User: What surface of terephthalate 1,2-dioxygenase does this 90-residue minibinder cover?

Target: MNQTQRERIEALYADYVAAIDEDRLEEWPAFFKEHCLYRITNRRDFDRGLKHGAMWANSLGMLKDRISALREANIYEDHTYRHITSAFRVLESNEQEAWVNANFLVIRTMQNGDMSLFAAGTYQDHIVFEGNDTYLAERIVICDSQKLDTLLAIPL

Starting binder: GKDEKEFRKKIADVLFKALNGGESISGTVRVGDYFAFIAVVVEDDEDNDDLIFRVDINIWYEKDGEKKHTPITFVAESKEEFKKFIDKIQ

This is the structural model for those sequences.
Amino acid sequence: MNQTQRERIEALYADYVAAIDEDRLEEWPAFFKEHCLYRITNRRDFDRGLKHGAMWANSLGMLKDRISALREANIYEDHTYRHITSAFRVLESNEQEAWVNANFLVIRTMQNGDMSLFAAGTYQDHIVFEGNDTYLAERIVICDSQKLDTLLAIPL
Amino acid sequence: GKDEKEFRKKIADVLFKALNGGESISGTVRVGDYFAFIAVVVEDDEDNDDLIFRVDINIWYEKDGEKKHTPITFVAESKEEFKKFIDKIQ
């Protein structure tokens, strides 16, 4: 992987978490390819090859529909979410694409100041480079916890 | 109640569209205080002459002044299995 590609992935990750944490959720789907995979699962199911998960999307349209539904369900809470992403590890790359892993942590801060761990785990990403643009073709979010009942409040 | 029964039927109608069309679909359903987001991802099962349906349903409703959220996920490895799941939703 060349240095320019590394810097583009770093910018992608920074912009991605900023859009979510700053409540610009309508910008989130545009980080993905038109035909993509976004999947949330847990470590136990992933390691066992099980394909269950809390969230599935295979198109930009599905991601947009999910954000619209979250807004319509009126599940907005006056909480702060903070994504922290580790440095990514390159598994494989060429001039057009990269397969990378990174760790993530999301902290939720309540209005009263109480902080809690919202989610922690690993991203397995497939990234494509198209001209000056960088996209996720695939993000598999692998949560350490099998308790996924609140994961639909925000994208991971 | 009447709203819950109608709601379940409308969810099933969306799921049947995915089953009958054999294609991925997403959509929303609202009946009274019940609201759902439904996503079905459909894939070919290369080892069998059948489809895999990955179902993600999120339901929000109010009960006794409290907002409730129920996530439902399911993977069907055939059209027959998916139809049985849809029948249980109704």

Advisor: It covers a loop and strand running from target K51 to N58, and the adjoining helix and loop from M62 to I75. The binder lays a four-stranded sheet across this patch, meeting nonpolar target residues such as W56, M62 and A69 and charged ones such as K51, D65, R66 and E72. Every structure here is predicted, and every verdict on binding is computed from those structures rather than measured. Each mutant is built on the best design so far, the reference, and compared with it.

User: What does D56E do to the starting binder?

Advisor: The modelled interface improves. Binder D56, on the third strand, forms a salt bridge with target R66. Glutamate keeps that bridge and also packs against target M55, so its extra methylene probably supplies useful reach without sacrificing the charge. This mutant becomes the reference.

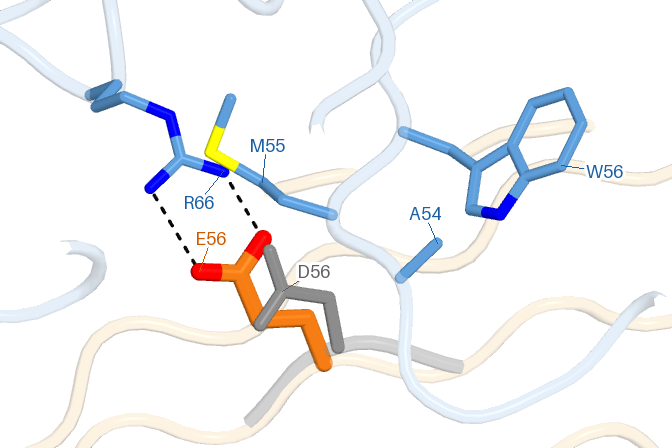
Binder D56E beside target A54, M55, W56 and R66, with the old side chain gray, the new one orange and target residues blue. Each close-up shows one of several predicted models, with close polar atoms joined by dashes; the discussion ignores those that don't recur across predictions.

User: And R54M+E56N, both on that strand?

Advisor: The pair is expected to enhance affinity. Binder R54 hydrogen-bonds to the backbone of target K51, but also puts two positive charges close together. Methionine keeps the packing against target K51 and W56 without that likely repulsion. Binder N56 gives up the R66 bridge, instead bonding to the backbone of target A54 and touching target W56. Binder T73 and V75 also gain contact with that tryptophan. Neither mutation can be credited alone, and both carry forward.

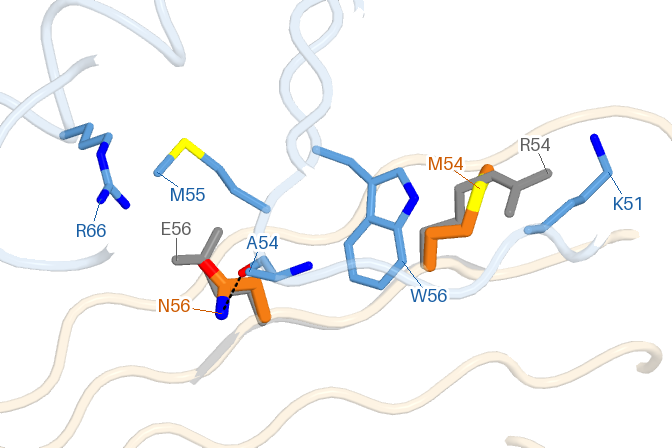
Binder R54M and E56N with target K51, A54, M55, W56 and R66.

User: How does F37L+M54F fare?

Advisor: It is predicted to be tolerated, with no real gain. On the second strand, binder L37 still lies against target R66 and A69, though it loses the phenylalanine's contact with D65. Binder F54 covers target K51 and W56 as methionine does. Both positions seem to allow some variety in nonpolar shape. The reference stays.

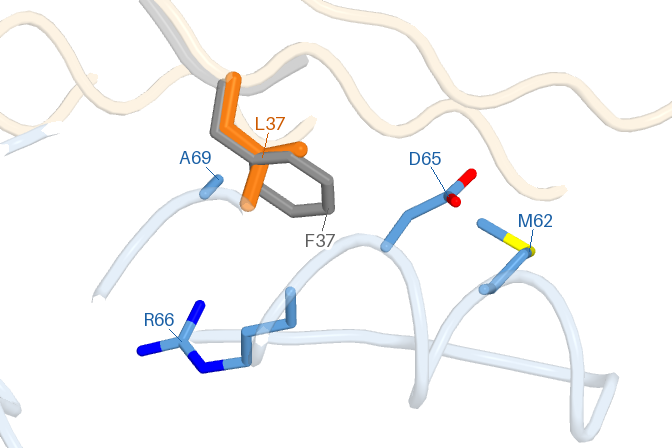
Binder F37L with target M62, D65, R66 and A69.

User: What about D44P?

Advisor: Predicted binding is essentially unchanged. Binder position 44, at the end of the second strand, has no lasting contact with the target as either aspartate or proline. The mutation is not kept.

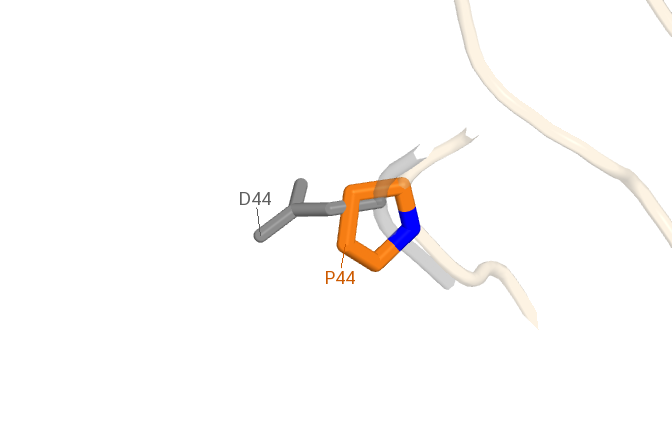
Binder D44P, with no target residue near enough to draw.

User: What happens with S26W+R30Q on the first strand?

Advisor: The modelled interface holds level. Binder W26 keeps the serine's hydrogen bond to target D65 and spreads over G61, M62 and D65. Meanwhile binder Q30 only grazes target E72, where arginine makes a salt bridge and a backbone hydrogen bond. A gain may be offsetting a loss, or both may matter little. Neither mutation is adopted.

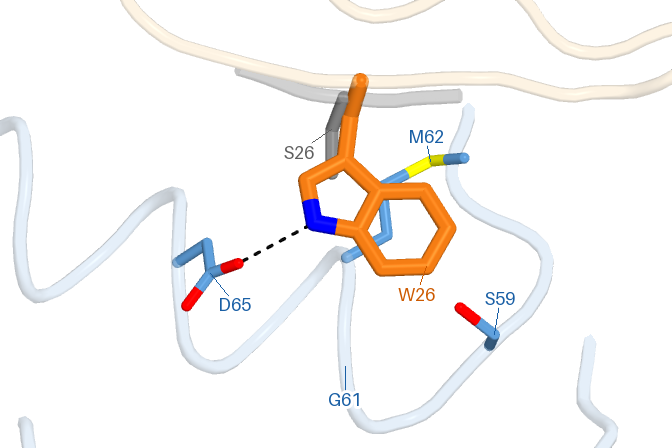
Binder S26W with target S59, G61, M62 and D65.

User: How about S24N+M54H?

Advisor: This mutant is predicted to bind far more weakly. The immediate contacts hardly explain it: binder N24, in a loop, still hydrogen-bonds to target N58, and binder H54 still rests on target K51 and W56. Elsewhere, binder V41 loses target A57, binder N56 loses its packing on target W56, and binder K67 loses its bond to the backbone of target N74. Histidine may be too polar for a spot that accepts methionine and phenylalanine, but S24N could also be responsible. Both are dropped.

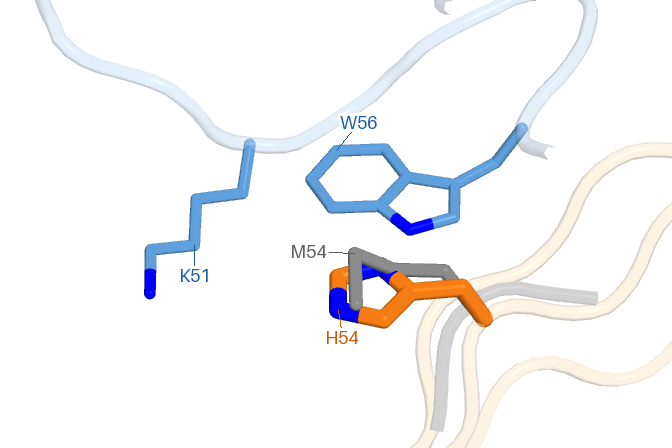
Binder M54H with target K51 and W56.

User: What is the outcome of A39I+V41N on the second strand?

Advisor: The modelled interface deteriorates sharply. Binder V41 sits among target W56, A57, N58 and M62. Asparagine adds hydrogen bonds to N58 and the W56 backbone, but loses A57. Binder I39 presses on target M62, which alanine only brushes, and binder S26 loses its contact with that methionine. Burying an amide may cost more than its bonds repay, or isoleucine may crowd the sheet against the target. The reference stands.

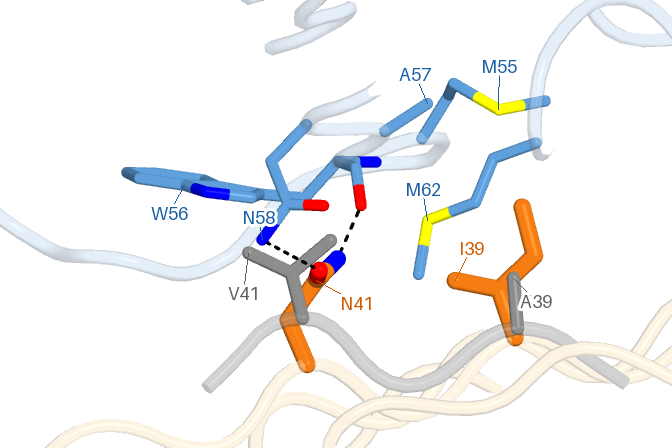
Binder A39I and V41N with target M55, W56, A57, N58 and M62.

User: And V41Y+K67L?

Advisor: Together they are expected to reduce affinity greatly. Binder Y41 reaches target L37 but no longer touches M62. On the fourth strand, binder L67 exchanges the lysine's hydrogen bond to the backbone of target N74 for packing against I75. Binder T73 also loses target A54 and W56. The tyrosine ring may be too large for the valine's niche, although the blame cannot be separated from K67L. Neither is retained.

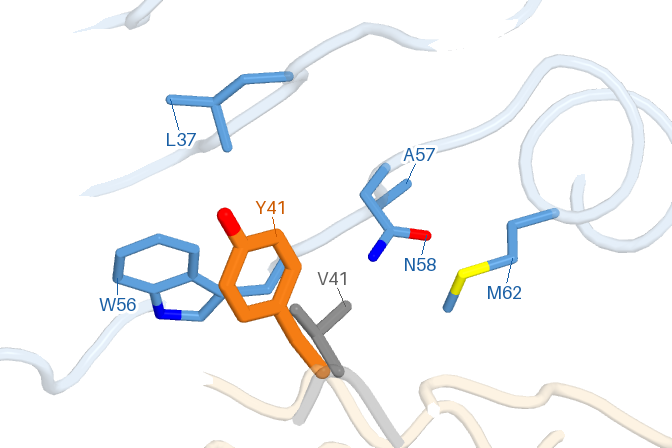
Binder V41Y with target L37, W56, A57, N58 and M62.

User: What does F35D do by itself?

Advisor: It is predicted to diminish binding. Binder F35, on the second strand, lies across target A69, E72 and A73, whereas aspartate makes no persistent contact. The two alanines offer a nonpolar platform that suits a ring, and a carboxylate may also be repelled by E72. As this is a single mutation, the loss belongs to position 35, and phenylalanine stays.

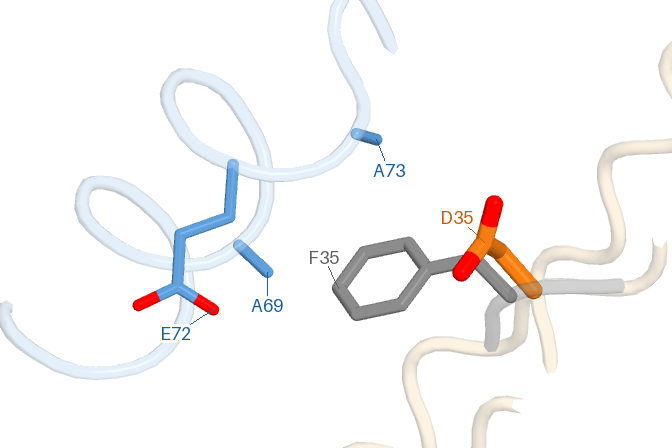
Binder F35D with target A69, E72 and A73.

User: Farther along that strand, what about V42D?

Advisor: It makes no appreciable difference to predicted binding. Either side chain at binder position 42 only skims target N58, consistent with neighbouring strand residues pointing in opposite directions. Binder N56 shifts its hydrogen bonding from the backbone of target A54 to that of G53 and W56, with no net benefit. The reference is unchanged.

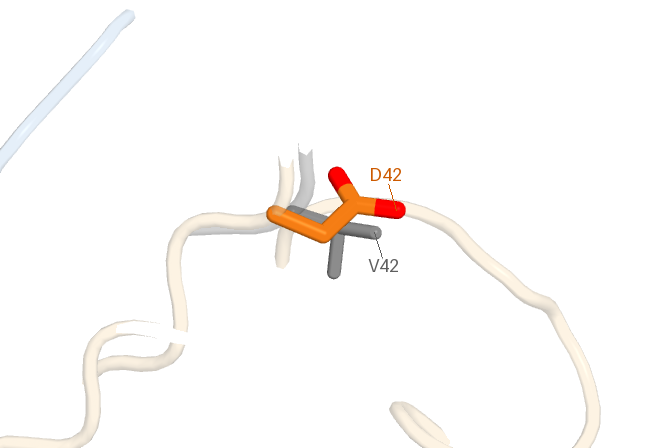
Binder V42D, with no target residue close enough to show.

User: How does I25L+A39L turn out?

Advisor: It is predicted to be severely damaging. Binder position 25, on the first strand, has only a glancing contact with target M62 before and after. Binder L39 packs against target M55 and M62, while binder S26 loses M62, as it does in the A39I mutant. That repetition suggests that a bulky residue at 39 disturbs the fit around the methionine. The pair is discarded.

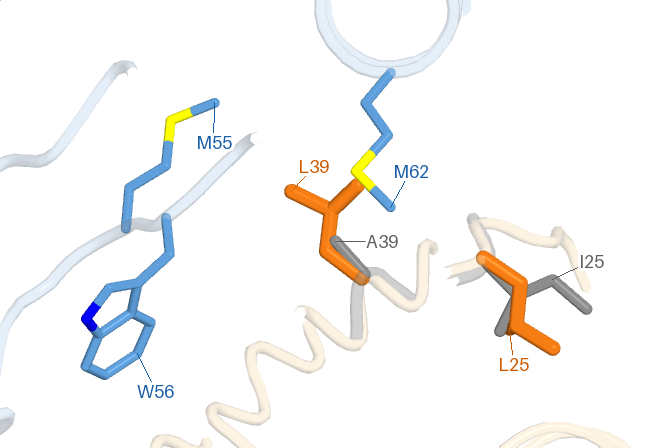
Binder I25L and A39L with target M55, W56 and M62.

User: What about D44P+M54L?

Advisor: Expected affinity stays about the same. Binder P44 again sits clear of the target, and binder L54 takes over the methionine's packing against target K51 and W56. Since D44P alone is neutral, leucine appears to be a fair nonpolar substitute at 54. The reference keeps methionine.

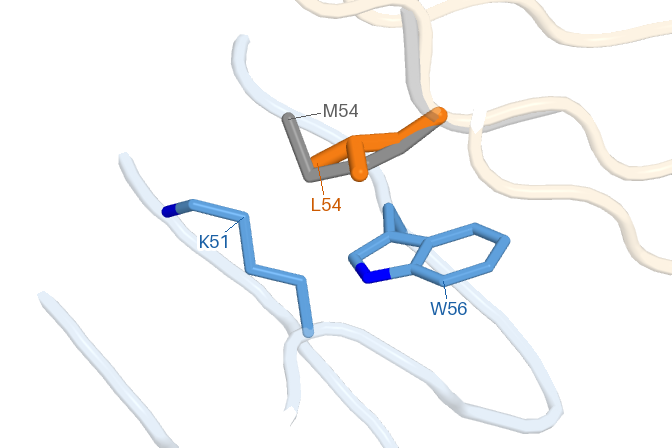
Binder M54L with target K51 and W56.

User: And I52D+T73N?

Advisor: This mutant is predicted to bind more tightly. On the third strand, binder I52 merely packs against target K51, while aspartate forms a salt bridge with it. On the fourth, binder N73 gives up the threonine's packing on target A54 and W56 and only brushes G53, A54 and T150. Binder N56 now bonds to the backbone of target G53 and W56, but that shift also occurs with the neutral V42D. The new charge pair is the likeliest source of the gain, though neither mutation is tested alone. Both enter the reference.

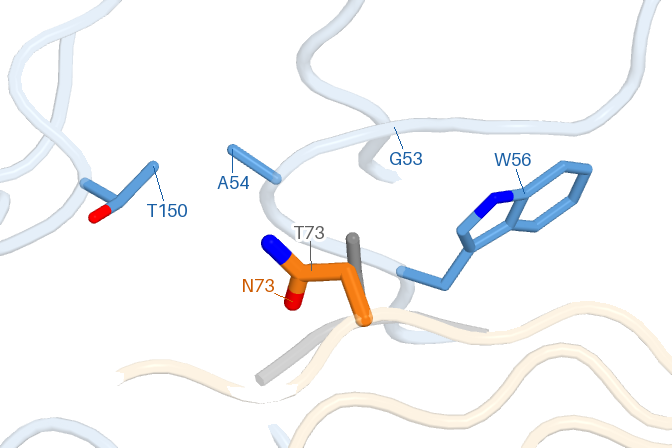
Binder T73N with target G53, A54, W56 and T150.

User: What comes of F7I+I25L?

Advisor: The pair is predicted to be tolerated. Binder position 7 lies in the helix, away from the target, and L25 grazes target M62 much as isoleucine does. This points to A39L as the main problem in I25L+A39L, although the reference has changed in between. Neither mutation carries forward.

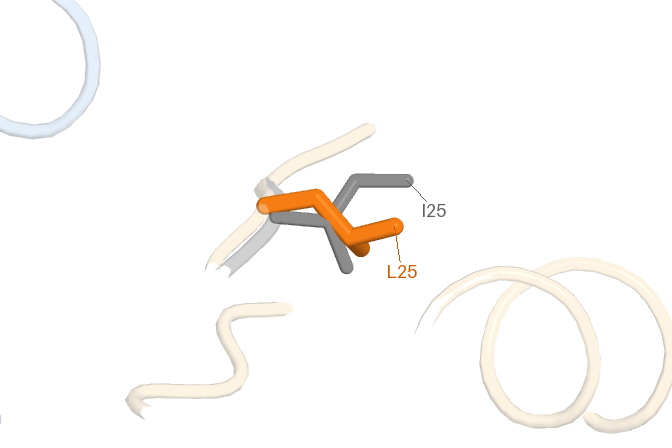
Binder I25L, with no target residue within drawing range.

User: What does D45N+D49N do?

Advisor: The modelled interface neither improves nor deteriorates. Both residues sit in a binder loop and make no sustained target contact as acids or amides, so their negative charges seem dispensable for predicted binding. The reference keeps the aspartates.

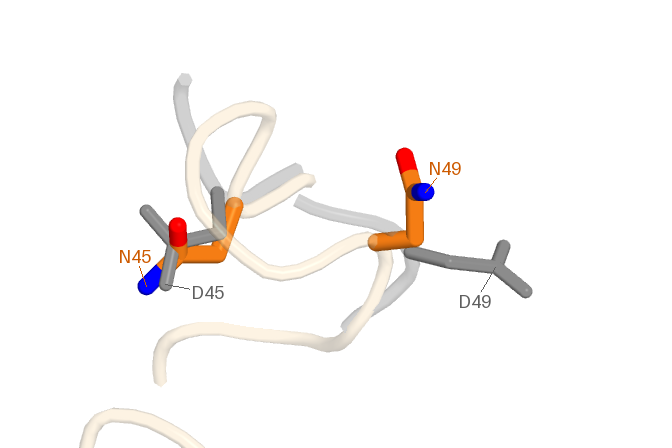
Binder D45N and D49N, with no target residue near enough to appear.

User: And F7I+F16R?

Advisor: Predicted binding again barely moves. Both positions belong to the binder's helix, and neither engages the target before or after. That says little about whether the fold would be as stable without the two phenylalanines. The reference remains as it is.

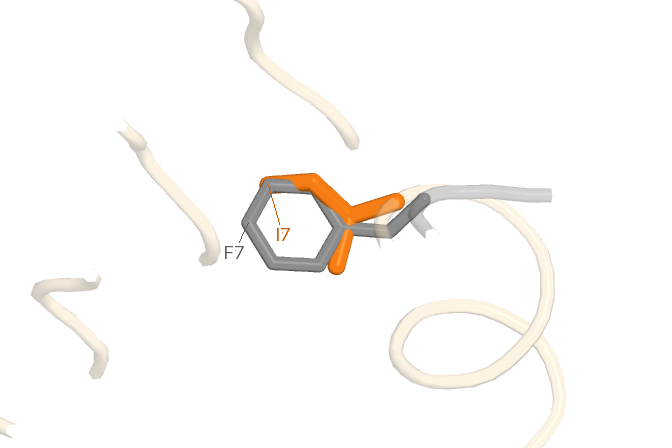
Binder F7I, with no target residue close enough to draw.

User: Which design is best overall?

Advisor: It is the one carrying I52D+R54M+D56N+T73N, with position 56 having passed through glutamate. It is predicted to bind far more tightly than the starting binder, and its interface is modelled with confidence.

Best design: GKDEKEFRKKIADVLFKALNGGESISGTVRVGDYFAFIAVVVEDDEDNDDLDFMVNINIWYEKDGEKKHTPINFVAESKEEFKKFIDKIQ

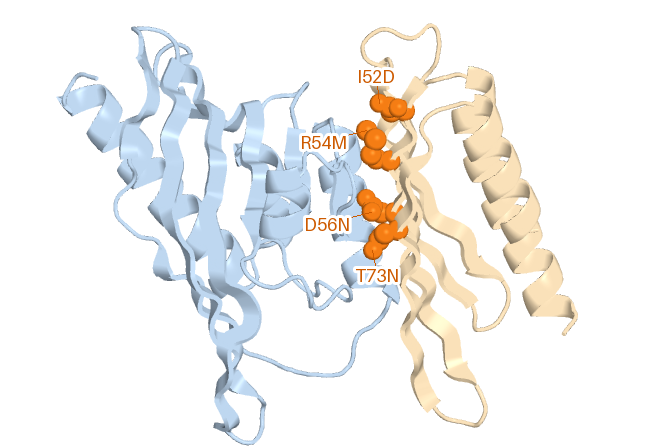
The whole final complex, with the target pale blue, the binder pale orange and side chains that differ from the start as orange spheres.

User: So what does this target want from a binder?

Advisor: The predictions favor a sheet with a closely fitting nonpolar centre and polar partners around it. Binder F35 should cover target A69, E72 and A73, with phenylalanine or leucine at 37 against R66 and A69. Compact V41 fits among target W56, A57, N58 and M62, and binder position 39 seems best left small. At binder 54, methionine, leucine or phenylalanine suits target K51 and W56.

Around that centre, the favored design meets target K51 with binder E43 and D52, and uses binder N56 to bond to the backbone of target G53 and W56. Binder S24, S26 and R30 pair with target N58, D65 and E72 respectively, though the latter two binder residues can be replaced together. Binder W60, H69, P71 and V75 add packing at the edges, but none of them is varied here.

The clearest thing to avoid is aspartate at binder 35. Paired mutations also argue, less directly, against bulk at 39, asparagine or tyrosine at 41, and histidine or a positive charge at 54. The changes tried away from the interface bring no predicted gain, and extra contacts alone are no guarantee of a better modelled fit.